The target is a lactamase from Chloroflexota.

Target sequence: MQITWYGHSCFRLRSRKGIVITDPYGEGIGYDLPRLRADIVTISHDQPDHANVKAIKGKPKIINGPGEYEIKGIFVIGIPTFRDFRKGEPGEHNIVYVFDVDGVTVCHLGDLRRVPTQAQVEELSDVDVLLIPVGADTTIGAAKASEVISLLEPKIVIPMHYRTKALKGLKLEPVDPFLKEMGTKDLDAEDTLKLTKGGLPSETQVVIMNYVG

Starting minibinder sequence: MLTTEEVLKKVKKYPNTFGALLSDDGKLYYLYEGKNAYIYSAVEKKLYRYPVKTDKEAQAYYKKIRKGLD

All structures and binding effects described here were predicted by computation, not measured.

## Design 1: K63R/R66M

Computed against the parent, here the starting minibinder, K63R/R66M was strongly negative for binding. In the parent's second helix, Lys63 lay against target Phe75 and formed a salt bridge with Asp100, while Arg66 paired with target Glu70. The variant could not be placed reliably. Losing the charge at position 66 was a plausible cause, though the substitutions were not separated.

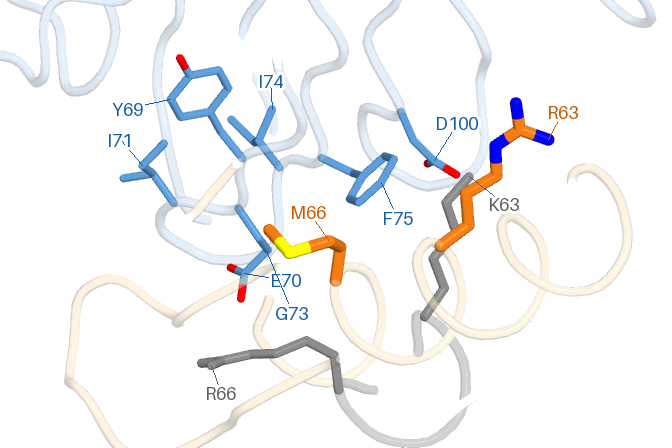
K63R/R66M overlaid on the parent's pose near target Glu70, Phe75 and Asp100, with old side chains gray, new ones orange and target residues blue. Dashes in these pictures mark polar contacts in a single prediction; the discussion ignores those that don't recur across predictions.

## Design 2: N16F/K63L

The N16F/K63L variant was predicted to bind much less tightly than the parent. Binder loop residue Asn16 had hydrogen-bonded to the backbone of target Glu68 and touched Tyr69. Phenylalanine cannot make that bond, nor can leucine replace the Lys63 salt bridge. No dependable binding mode emerged.

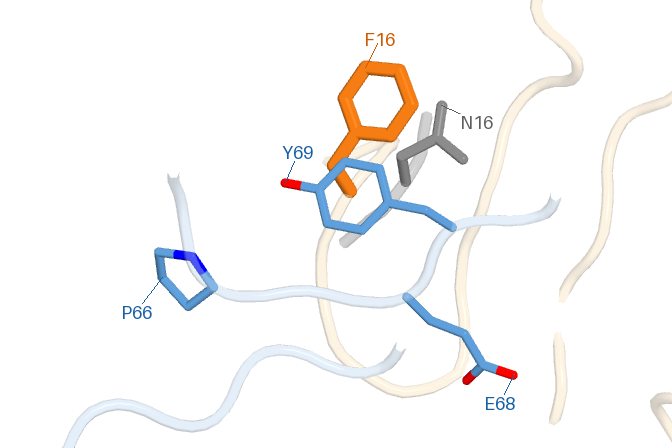
N16F near target Pro66, Glu68 and Tyr69.

## Design 3: L21Y/D24N/K56F

L21Y/D24N/K56F appeared highly detrimental to predicted binding. Leu21, on the binder's first strand, had rested against target Glu68, Tyr69, Glu70 and Phe75. Binder Asp24 had made a backbone hydrogen bond with Glu70, and Lys56 had engaged target Ser125 and Asp126. The variant's position was uncertain, but crowding at 21 or lost charge at 56 could have contributed.

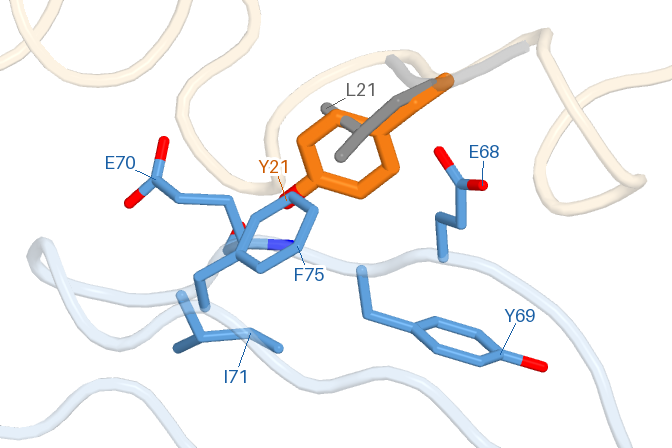
L21Y overlaid on the parent's pose near target Glu68, Tyr69, Glu70 and Phe75.

## Design 4: F18R/A20L/R66E

The computed effect of F18R/A20L/R66E was strongly negative, with no trustworthy complex. Binder loop residue Phe18 had covered target Pro66, Gly67 and Pro80, whereas Ala20 only grazed Glu68. The substitutions put a charge on a nonpolar patch and an acid opposite target Glu70, both probably unfavorable.

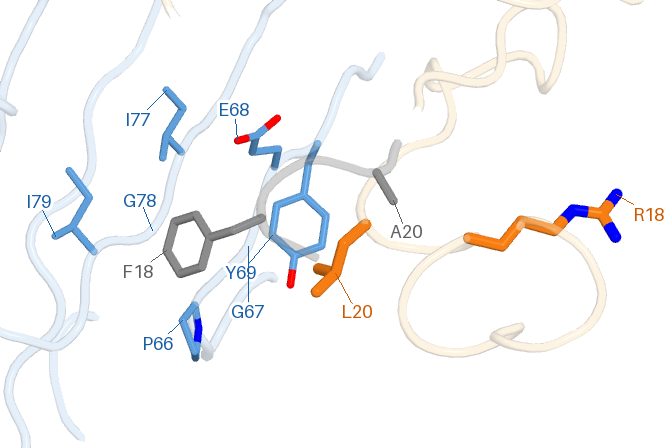
F18R/A20L overlaid on the parent's pose near target Pro66, Gly67, Glu68 and Ile77.

## Design 5: T17I/L21D

The T17I/L21D variant was expected to bind far more weakly than the parent, and its placement was unresolved. Binder Thr17 had only brushed target Gly67 and Glu68. L21D was the likelier problem, since it exchanged hydrophobic packing for a negative charge beside target Glu68 and Glu70.

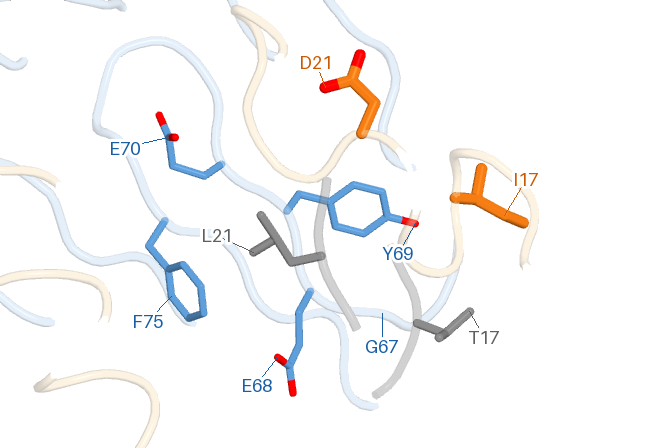
T17I/L21D overlaid on the parent's pose near target Gly67, Glu68, Glu70 and Phe75.

## Design 6: A20H/L21F

A20H/L21F appeared very harmful to modelled binding. Binder His20 remained as peripheral as alanine had been. Phe21 still met target Glu68, Glu70 and Phe75 but no longer touched Tyr69. The ring may have fitted less well than leucine, although this small contact change hardly explained the size of the drop.

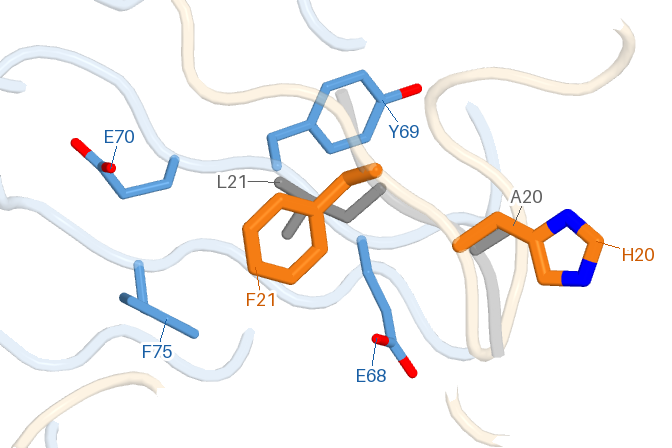
A20H/L21F beside target Glu68, Tyr69, Glu70 and Phe75.

## Design 7: R66Y

Computed against the parent, R66Y was strongly negative for binding. Binder Arg66 had both lain along target Glu70 and paired with its charge, and with tyrosine the complex was no longer well defined. This single substitution suggested that a long, basic side chain mattered here, consistent with designs 1 and 4.

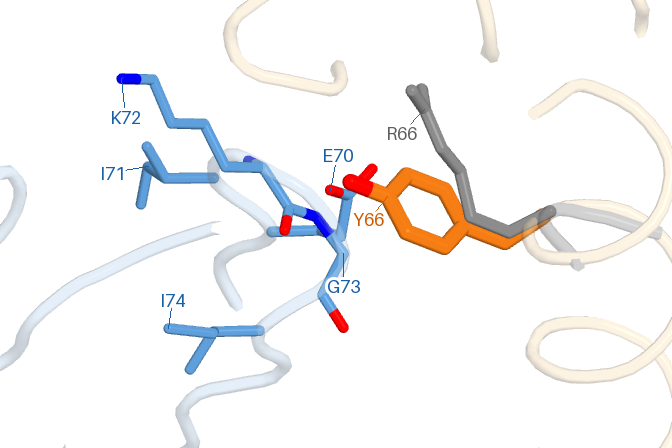
R66Y overlaid on the parent's pose near target Glu70, Ile71 and Lys72.

## Design 8: K56R

The K56R variant was predicted to bind less tightly than the parent. Binder Lys56 had hydrogen-bonded to the side chain and backbone of target Ser125 and formed a salt bridge with Asp126. Arginine kept only the backbone bond, adding another to the Glu123 backbone. Elsewhere the binder gained packing on target Ile77 but lost contacts with Pro66, Ile71 and Lys17. Charge alone was apparently insufficient, and lysine's compact tip seemed to suit this site better.

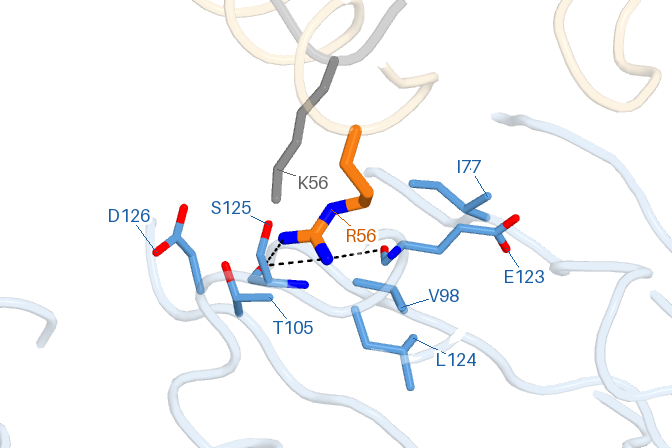
K56R near target Glu123, Ser125 and Asp126.

## Design 9: Y30G/Q59E/Y62D

Y30G/Q59E/Y62D appeared severely detrimental in the prediction, which gave no credible binding mode. Tyr30, on the binder's second strand, had scarcely reached target Glu68. Helix residues Gln59 and Tyr62 had hydrogen-bonded to Glu68 and Glu70, respectively, and both touched target Phe75. The new acids probably repelled those glutamates, and glycine may have destabilized the strand.

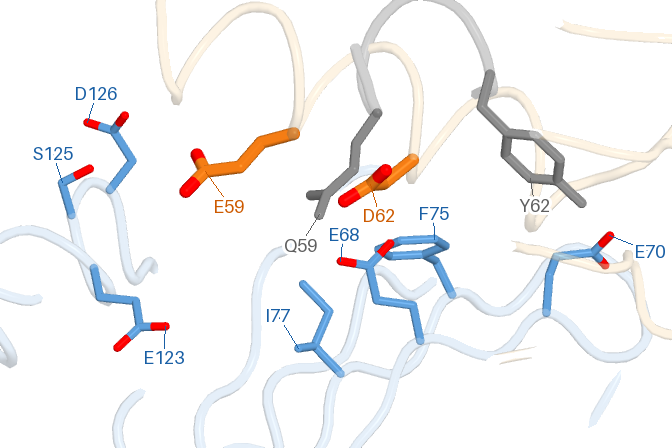
Q59E/Y62D overlaid on the parent's pose near target Glu68, Glu70 and Phe75.

## Design 10: D24Y/D55N/Q59K

The computed outcome for D24Y/D55N/Q59K was strongly negative. Binder Tyr24 preserved the contacts with target Glu70 and Ile71. Asn55 replaced a repulsion from target Glu68 with a hydrogen bond, and Lys59 formed a salt bridge with the same glutamate. However, binder positions 21 and 59 both left target Phe75, Phe18 left Pro66, and Lys56 lost its bond to the Ser125 backbone. These losses may have outweighed the improved charge pairing.

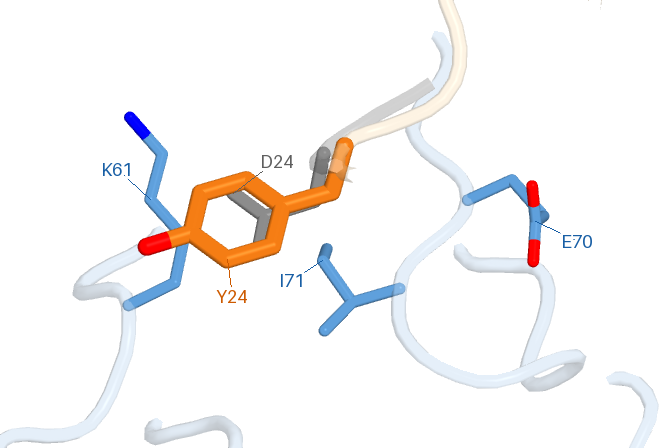
D24Y near target Lys61, Glu70 and Ile71.

## Design 11: Q59R

The Q59R variant was predicted to bind more tightly than the parent. At this binder helix position, arginine turned the hydrogen bond with target Glu68 into a salt bridge, retained Phe75 and reached Ile77. Binder Lys56 gained a bond to the target Glu122 backbone, and Asp55 no longer sat close to Glu68. Arginine probably suited the site by supplying both charge and packing surface. This design became the parent.

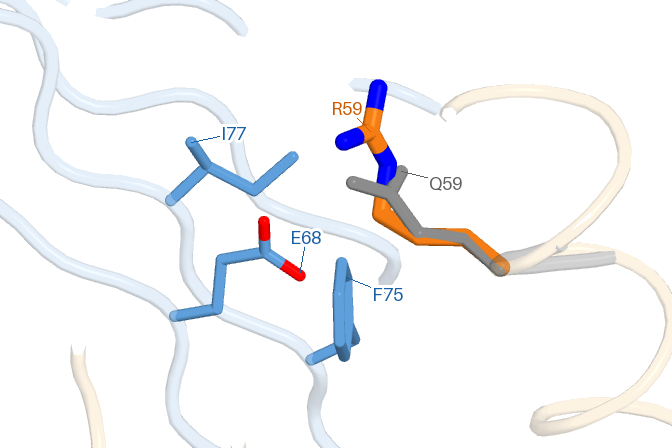
Q59R beside target Glu68, Phe75 and Ile77.

## Design 12: L21Q

L21Q appeared highly detrimental to predicted binding. Binder Gln21 gained a hydrogen bond to the backbone of target Tyr69 but lost contact with Phe75. Binder Arg59 also left Phe75, and Lys56 lost its Glu122 bond. The new polar contact seemingly could not compensate for the disrupted hydrophobic cluster.

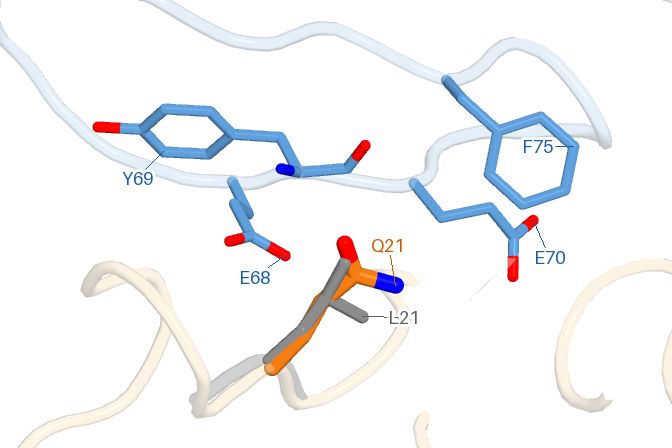
L21Q beside target Glu68, Tyr69, Glu70 and Phe75.

## Design 13: R59K

Computed against the parent, R59K was negative for binding. Lysine kept the salt bridge with target Glu68 and the Phe75 contact but did not reach Ile77. Binder Asp55 again approached Glu68, and Lys56 lost hydrogen bonds to target Glu122 and Ser125. Arginine's advantage therefore seemed to involve reach and shape as well as charge.

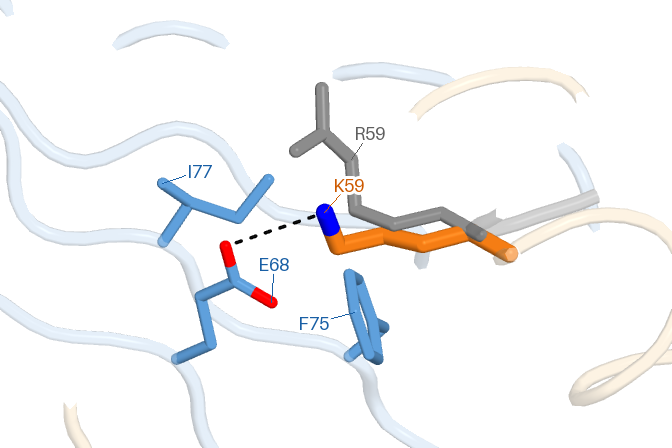
R59K beside target Glu68, Phe75 and Ile77.

## Design 14: N16G/L21A/R59Q

The N16G/L21A/R59Q variant was expected to bind much less tightly than the parent, and it could not be positioned with any certainty. It removed the binder side chain that bonded to the target Glu68 backbone, cut back Leu21's packing surface and reversed Q59R. All three plausibly contributed.

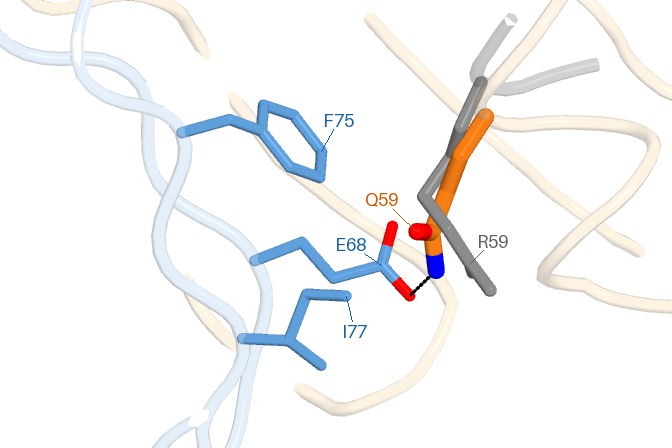
R59Q near target Glu68, Phe75 and Ile77.

## Design 15: L21R/R59N/Y62R

L21R/R59N/Y62R appeared very damaging to computed binding and left the binding mode unclear. Binder Leu21's hydrophobic side chain, Arg59's salt bridge with target Glu68 and Tyr62's ring beside Glu70 were all replaced. Adding arginines near an acidic surface was apparently no substitute for these specific contacts.

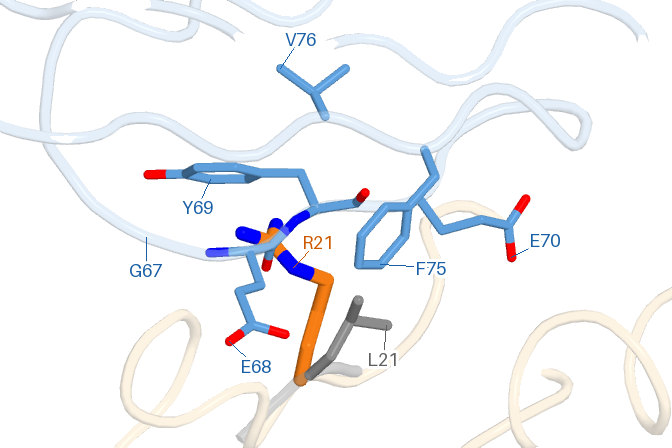
L21R overlaid on the parent's pose near target Glu68, Tyr69, Glu70 and Phe75.

## Design 16: N16K

The computed effect of N16K was strongly negative. Binder Lys16 only skimmed target Pro66, Gly67 and Tyr69, giving up asparagine's hydrogen bond to the Glu68 backbone. Binder Lys63 also lost its packing against target Asp100. Position 16 seemed to need a short amide that could meet the backbone, in keeping with designs 2 and 14.

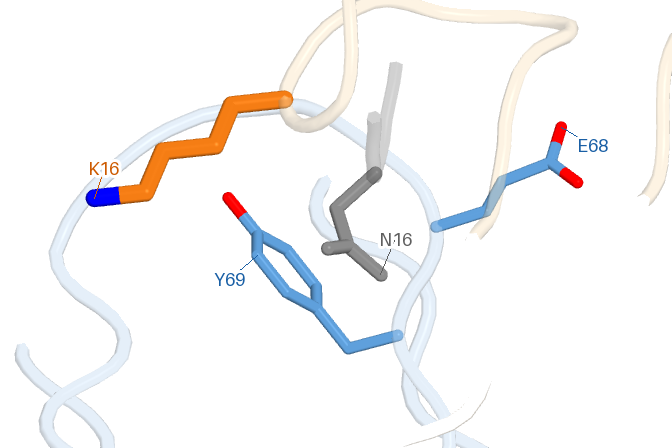
N16K near target Glu68 and Tyr69.

## Design 17: F18L/D55N

The F18L/D55N variant was predicted to bind more tightly than the parent. Binder Phe18 had touched target Pro66 and Pro80, whereas leucine lay against Pro66, Gly67 and Glu68. Binder Asp55 had no persistent contact, but asparagine hydrogen-bonded to Glu68. Arg59 also packed against Glu68 and gained a salt bridge with target Glu123. Removing a nearby negative charge may have freed that arginine, although neither substitution was tested alone. Both were carried forward.

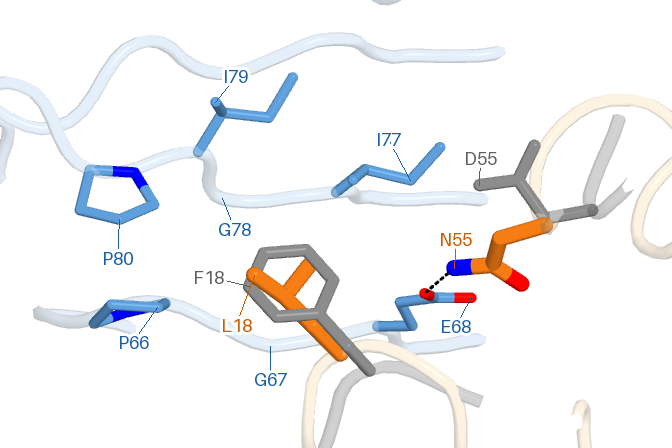
F18L/D55N near target Pro66, Gly67, Glu68 and Pro80.

## Design 18: K9A/Y30K/I65V

K9A/Y30K/I65V appeared beneficial to predicted binding. Binder helix positions 9 and 65 made no lasting target contact before or after. At position 30, lysine converted tyrosine's marginal contact with target Glu68 into a salt bridge. Binder Asp24 gained a hydrogen bond to the target Lys72 backbone, while Leu18 lost its Glu68 contact. The salt bridge was the most direct explanation, but it was not isolated. All three substitutions were kept.

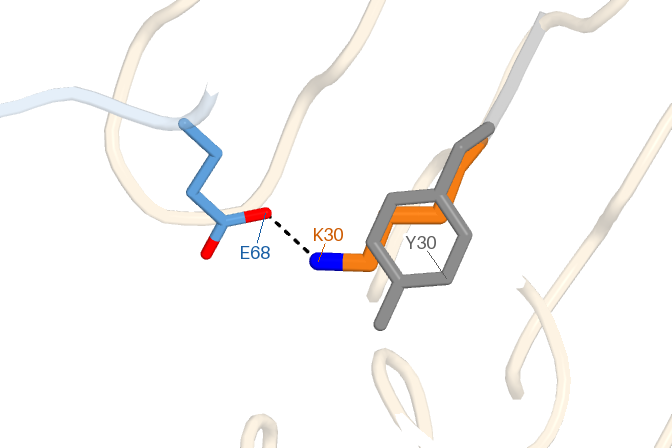
Y30K beside target Glu68.

## The resulting design

Design 18 was the best overall, carrying K9A/F18L/Y30K/D55N/Q59R/I65V. It was predicted to bind far better than the starting minibinder, through a confidently modelled interface.

Final sequence: MLTTEEVLAKVKKYPNTLGALLSDDGKLYKLYEGKNAYIYSAVEKKLYRYPVKTNKEARAYYKKVRKGLD

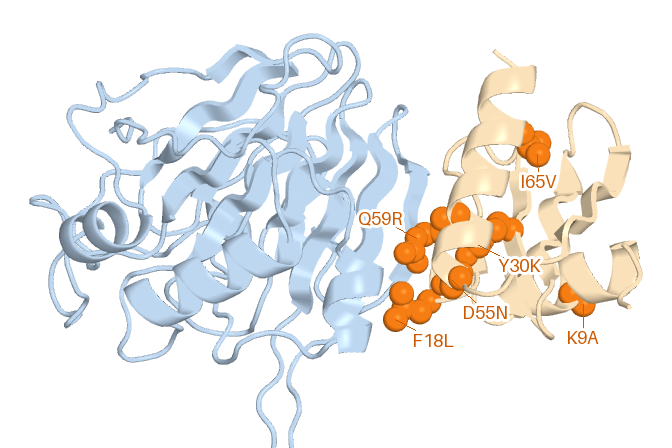
The final complex, with the target pale blue, the binder pale orange and the substituted side chains as orange spheres.

## What the target wants from a binder

The predictions favored a binder that followed the target strand from Gly67 to Ile71, answered its acidic side chains and covered nearby Phe75 and Ile77. Target Glu68 was the hub. Binder Asn16 and Gly19 made hydrogen bonds involving the backbone there, while Lys30, Asn55 and Arg59 supplied charged or polar partners. Arginine at 59 outperformed both glutamine and lysine.

Target Glu70 was held by the binder's Asp24 backbone, Tyr62 and Arg66. Farther out, binder Lys63 paired with target Asp100, and Lys56 fitted the Ser125 and Asp126 site better than arginine did. Aliphatic side chains served at binder positions 18 and 21, and every design that replaced Leu21 fared much worse.

The predictions argued against acids facing the target's glutamates, against removing the basic residues at 56, 59, 63 and 66, and against trading hydrophobic packing for an extra hydrogen bond, though several of these lessons rested on combined substitutions. Positive charge was favored where it reached a partner without displacing a well-fitted residue such as Asn16 or Leu21.